The starting design is a 120-residue nanobody set against a DUF4314 domain-containing protein from a Deltaproteobacteria bacterium. Every structure and outcome here comes from computing and assessing modelled interfaces, not from measurement.

Target: MTIDTTKRGLRCRAKKTLRAHEATIEADTQGTVVHEVDNLDRRMILVKWDNDASLYVFPEEIEIVGDE

Starting design: QVQLVETGGGLVQAGGSLRLSCAASGNLEFLLLVGWFRQAPGKQRELVAAIDSDSDPRYADSVKGRFTISRDNTKGSVYLQMNSLKPEDTAVYYCAAVTRRVFDENKPYWGRGTQVTVSS

In silico complex, binder last:
């Protein structure tokens, strides 16, 4: 497993509700990108969410909180 | 901890069909991605098909149009329907899954594999 920290620290927002065994992250919750990995031939992003635990997500499940 | 058990492998003639099943010991709805990988002797393990939590499938180019992945959330199972089988599909087929959890070291869970042999 190769960890990619190139985007560490970027702010992001959940585009939809994300469900895990121990936690649910509601749509529009913000978080901070921790790292990215490729797993089972698919890119995954670890996000530390502002109001809950860290979860892996797909890139299409979040948007980077960009400035104009 | 998630355990994955594959069934449905066997010997089949070229042009034939098999259906593989992967039963998960945990709740399937918490599996972020579930898929089938295969490995023939002397070759690298390769993706065959995967299905995510939104039931969106993905396929390797070599199997598109011949294989169909599906999931049954009621039974906690993922299926691979393999049609028009060719000798080059001969391999051990593994079910694999990932969750959203950091805590499991972010490594996929793998089944033990089931042999598929396609004779000419």

Numbering runs sequentially along each chain rather than by an antibody scheme. All three binding loops, CDR1 to CDR3, meet the target. Hydrophobic loop and framework residues gather around the target's Leu40, while the binder's Asp52, Asp54 and Arg100 form salt bridges with the target's Arg42, Lys16 and Glu61, respectively. Each trial modifies the best design so far, called the parent.

## Trial 1: Position 34

I'd call valine 34 to methionine a predicted loser for binding the target. This CDR1 valine has no steady target contact, and methionine only grazes the target's Leu40. Contacts elsewhere come and go without clearly explaining the drop.

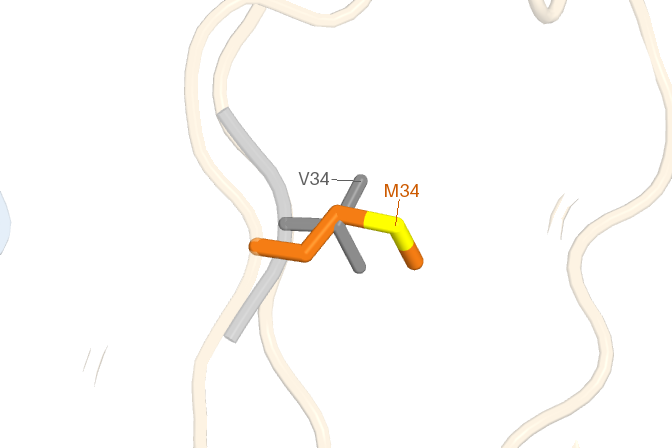
Valine 34 to methionine, with the old side chain gray and the new one orange; target residues, blue in close-ups, are too distant to appear here. The close-ups each come from a single predicted structure, whose polar contacts are dashed; the text counts only contacts that most of the models share.

## Trial 2: Positions 33 and 105

Applied together, leucine 33 to phenylalanine and glutamate 105 to leucine are predicted to hurt binding. In CDR1, the ring keeps leucine's packing against the target's Leu40 and Phe58 but loses Arg42. In CDR3, Leu105 finds no lasting partner, and neighbouring Asn106 loses its hydrogen bond to the target's Tyr56. Either swap could be responsible.

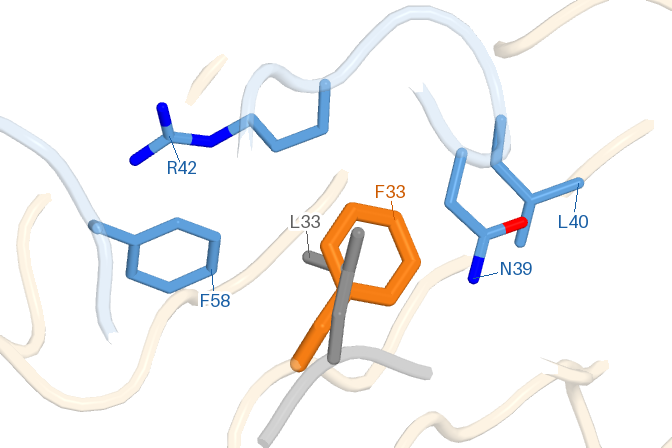
Leucine 33 to phenylalanine, beside the target's Leu40, Arg42 and Phe58.

## Trial 3: Position 102

The thing to know about valine 102 to isoleucine is that it leaves predicted binding about the same. The larger CDR3 side chain still rests on the target's Leu46 but loses Ser54, so extra bulk seems to buy nothing.

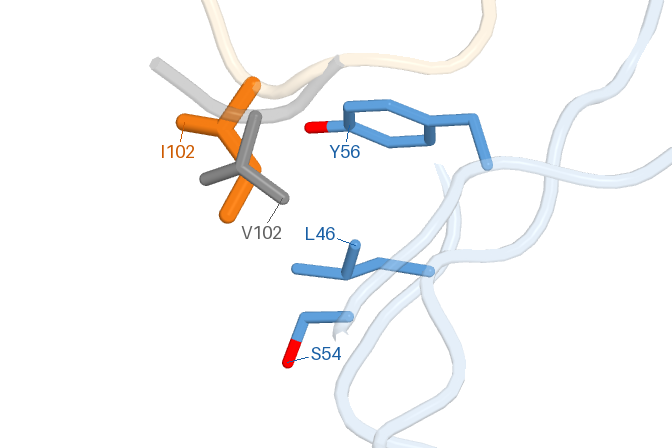
Valine 102 to isoleucine, with the target's Leu46, Ser54 and Tyr56.

## Trial 4: Position 105

Versus the parent, glutamate 105 to lysine is predicted to bind about equally well. Glutamate brushes the target's Met1 and lysine its Tyr56, probably too lightly for the charge reversal to matter. The starting design remains the parent.

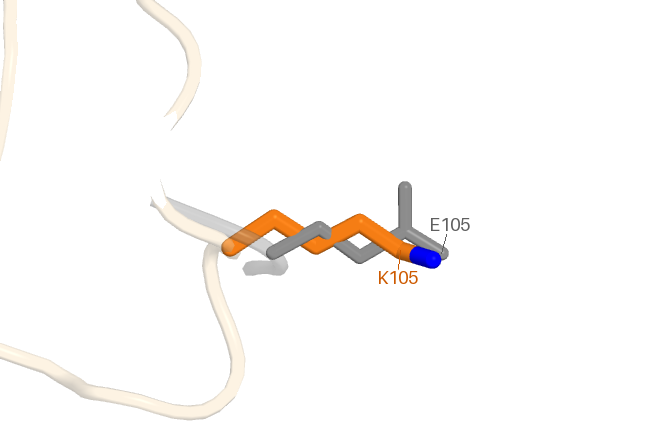
Glutamate 105 to lysine, with no target residue near enough to draw.

## Trial 5: Positions 30 and 54

I'd call phenylalanine 30 to aspartate with aspartate 54 to tyrosine a predicted winner. In CDR1, phenylalanine lies against the target's Ala20 and His21; aspartate keeps the His21 contact and hydrogen-bonds to its backbone. In CDR2, tyrosine trades the salt bridge for hydrogen bonds to the target's Lys16 and Glu61, plus packing against Phe58 and Glu61. Either swap could help, and both carry forward.

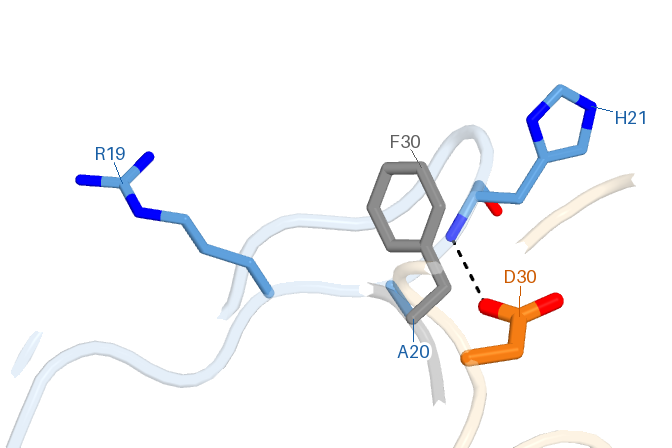
Phenylalanine 30 to aspartate, near the target's Arg19, Ala20 and His21.

## Trial 6: Position 35

Applied to this new parent, glycine 35 to glutamate is predicted to be neutral for binding. This CDR1 position exchanges a faint contact with the target's Leu40 for one with Asn39. Packing gained elsewhere may offset contacts lost by the binder's Glu29. Glycine stays.

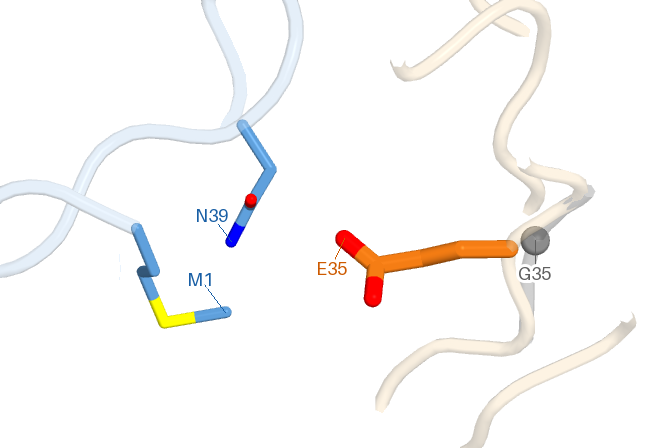
Glycine 35 to glutamate near the target's Met1 and Asn39, with the old binder laid onto the new pose.

## Trial 7: Position 52

The thing to know about aspartate 52 to tryptophan is that it greatly weakens the predicted interaction. Tryptophan lies against the target's Arg42 and Phe58 but cannot replace this CDR2 aspartate's salt bridge to Arg42. Charge pairing seems to matter more here than bulk.

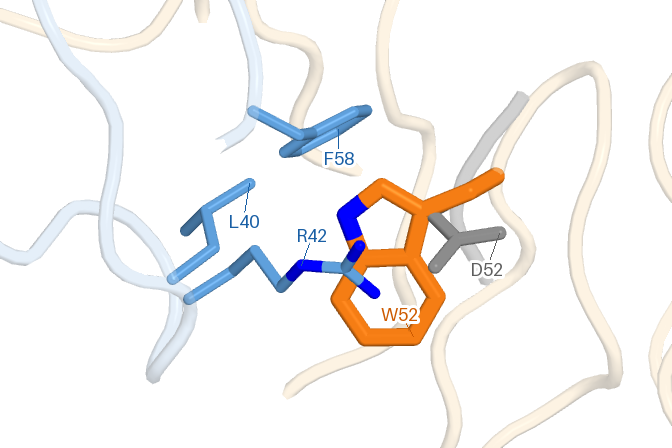
Aspartate 52 to tryptophan, with the target's Leu40, Arg42 and Phe58.

## Trial 8: Positions 96 and 100

Versus the parent, alanine 96 to methionine with arginine 100 to methionine is predicted to bind far worse. Both sit in CDR3. Met96 gains packing against the target's Leu40, but Met100 merely skims its His21, losing arginine's salt bridge to Glu61 and hydrogen bonds to the Tyr56 backbone. That loss is the likelier cause, though neither swap is tested alone.

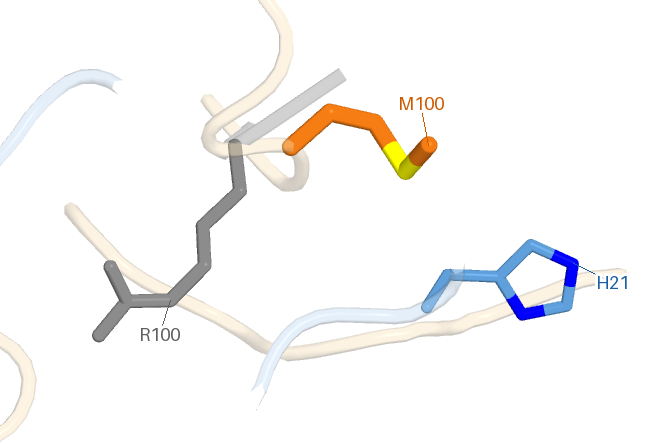
Arginine 100 to methionine near the target's His21, with the old binder laid onto the new pose.

## Trial 9: Position 54

I'd call tyrosine 54 to proline a loser for predicted binding. Proline still touches the target's Phe58, but without a hydroxyl it gives up the hydrogen bonds to Lys16 and Glu61. Those bonds probably contribute, although proline may also distort the loop.

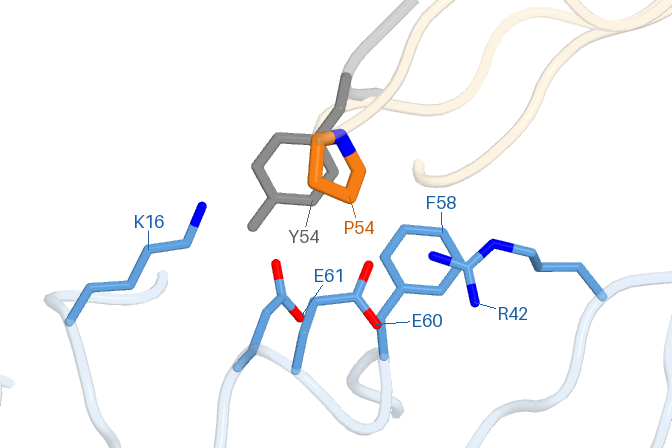
Tyrosine 54 to proline, near the target's Lys16, Phe58 and Glu61.

## Trial 10: Position 102

Applied to this binder, valine 102 to proline is predicted to benefit binding. Both residues nestle against the target's Leu46 and Tyr56, so contacts don't explain the gain. Proline's ring restricts the backbone and may hold CDR3 in a suitable shape. It joins the parent.

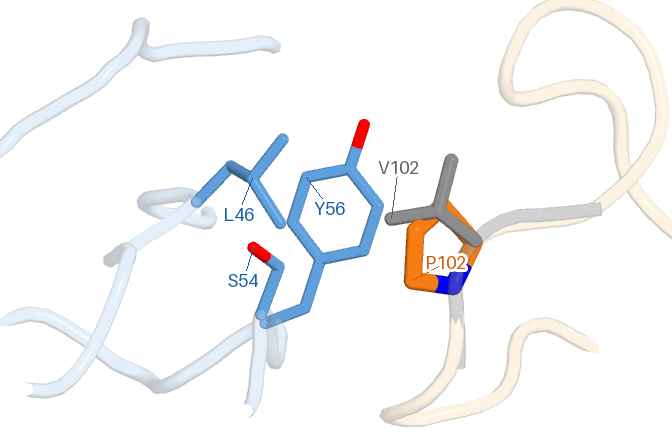
Valine 102 to proline, beside the target's Leu46, Ser54 and Tyr56.

## Trial 11: Positions 58 and 98

The thing to know about arginine 58 to alanine with valine 98 to proline is that the pair sharply weakens predicted binding. In the parent, CDR2's Arg58 touches the target's Asp41, and CDR3's Val98 meets the target's Asn39 and Met44. The variant cannot be placed reliably, so its contacts are unknown and the blame is unresolved.

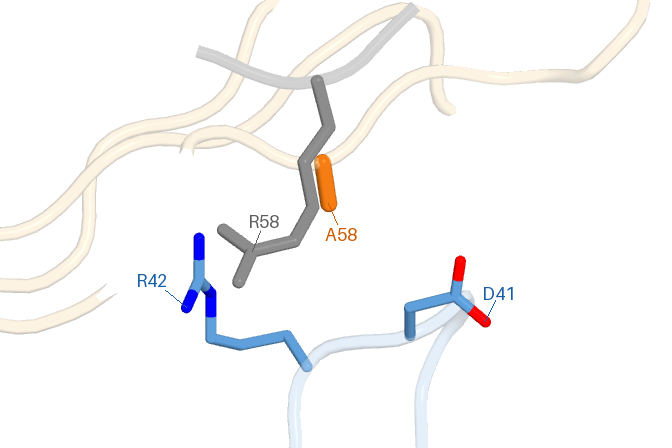
Arginine 58 to alanine, with the target's Asp41 and Arg42.

## Trial 12: Position 101

Versus the parent, arginine 101 to valine is predicted to bind better. This CDR3 arginine hydrogen-bonds to the target's His21 backbone and leans on Leu55, whereas valine only brushes Ala20 and Leu55. The binder's Pro102 gains packing against the target's Ser54, but contacts alone hardly account for the improvement. Valine carries forward.

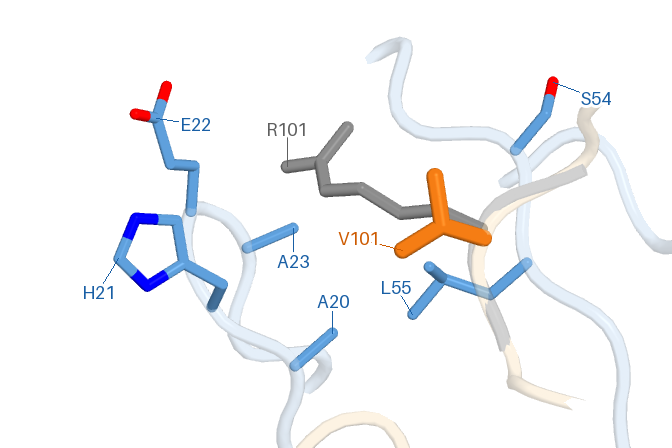
Arginine 101 to valine, near the target's Ala20, His21 and Leu55.

## Trial 13: Position 108

I'd call proline 108 to aspartate a heavy loser for predicted binding. This CDR3 proline lightly touches the target's Asn39 and Leu40. Aspartate holds no contact, and the binder's Asn106 loses its backbone hydrogen bond to that asparagine. Proline may support the loop's shape, or a charge may suit this greasy neighbourhood poorly.

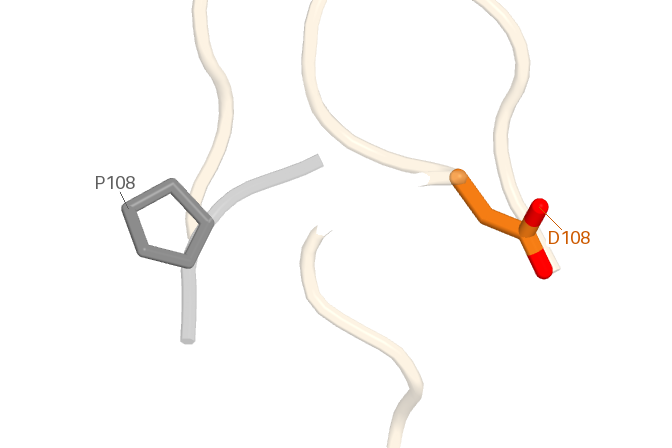
Proline 108 to aspartate, with the old binder laid onto the new pose and no target residue in drawing range.

## Trial 14: Positions 34 and 55

Applied together, valine 34 to methionine and serine 55 to glycine are predicted to be neutral for binding. Position 34 grazes the target's Leu40 either way, and position 55 in CDR2 has no steady partner. Contacts don't explain why this differs from trial 1. Neither swap is kept.

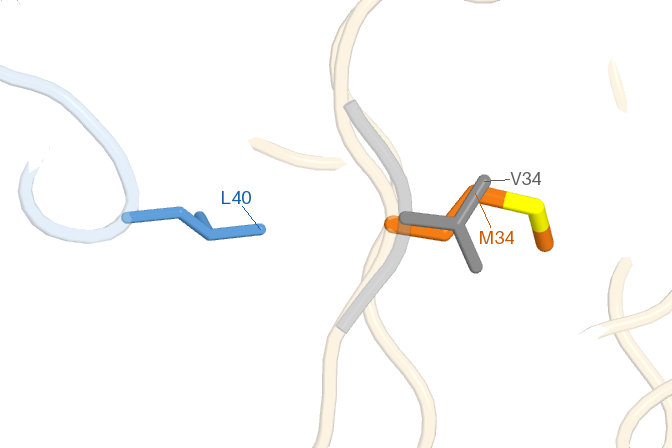
Valine 34 to methionine, beside the target's Leu40.

## Trial 15: Position 58

The thing to know about arginine 58 to histidine is that it leaves predicted binding essentially unchanged. Arginine now sits against the target's Arg42, positive beside positive, while histidine hydrogen-bonds to its Asp41. That looks tidier, but lost packing may cancel the benefit. Arginine stays.

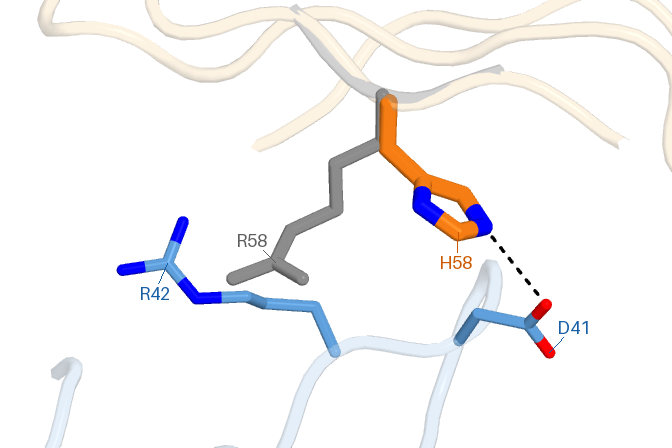
Arginine 58 to histidine, near the target's Asp41 and Arg42.

## Trial 16: Position 27

Versus the parent, asparagine 27 to arginine is predicted to bind worse. Either residue at this CDR1 position touches and hydrogen-bonds to the target's His21, so the contacts leave the decline unexplained.

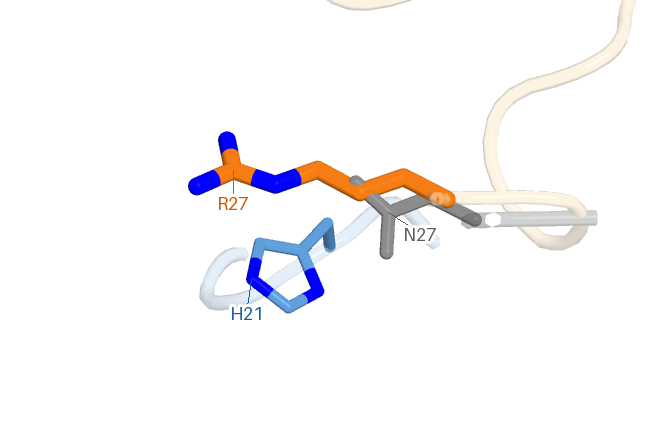
Asparagine 27 to arginine, beside the target's His21.

## Trial 17: Position 58

I'd call arginine 58 to phenylalanine neutral for predicted binding. The ring rests against the target's Asp41 instead of its Arg42. As with histidine, removing the like-charge pairing brings no net gain, suggesting it costs little. The parent is unchanged.

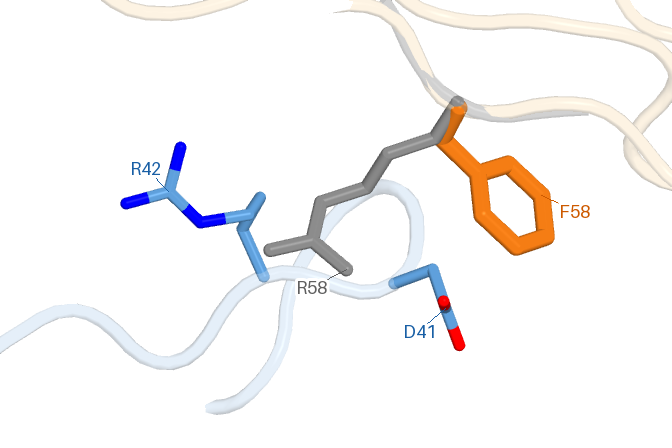
Arginine 58 to phenylalanine, with the target's Asp41 and Arg42.

## The resulting design

The best design comes from trial 12 and is predicted to bind far better than the start, with a confidently modelled interface. It carries phenylalanine 30 to aspartate, aspartate 54 to tyrosine, arginine 101 to valine and valine 102 to proline.

Final design: QVQLVETGGGLVQAGGSLRLSCAASGNLEDLLLVGWFRQAPGKQRELVAAIDSYSDPRYADSVKGRFTISRDNTKGSVYLQMNSLKPEDTAVYYCAAVTRVPFDENKPYWGRGTQVTVSS

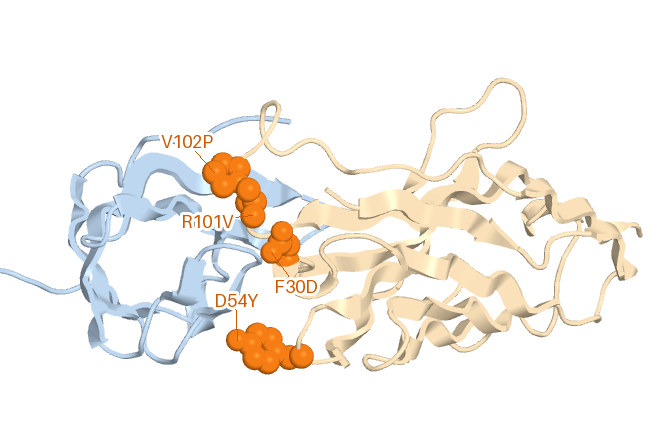
The final complex, with the target pale blue, the binder pale orange and the changed side chains as orange spheres.

## What this target wants

The predictions favor a hydrophobic centre edged with specific polar contacts. The binder's Leu33, Phe37, Leu47 and Ala50 surround the target's Leu40, while binder residues Leu32 and Val98 cover the target's Met44. Around this, they favor an acid at binder position 52 facing the target's Arg42, and probably arginine at 100, reaching the target's Glu61 and Tyr56 backbone.

Elsewhere on the binder, Tyr54 supplies both ring packing and hydrogen bonds, and Asp30 engages the target's His21, though its separate contribution is unknown. In CDR3, the models prefer compact valine at 101 and proline at 102 and 108. Position 58 tolerates histidine or phenylalanine, and 105 accepts either charge.

The predictions argue against trading Asp52's charge for bulk, putting proline at 54, aspartate at 108 or arginine at 27. The paired swaps at 33 and 105, 96 and 100, and 58 and 98 are also disfavored, without any one member being singled out.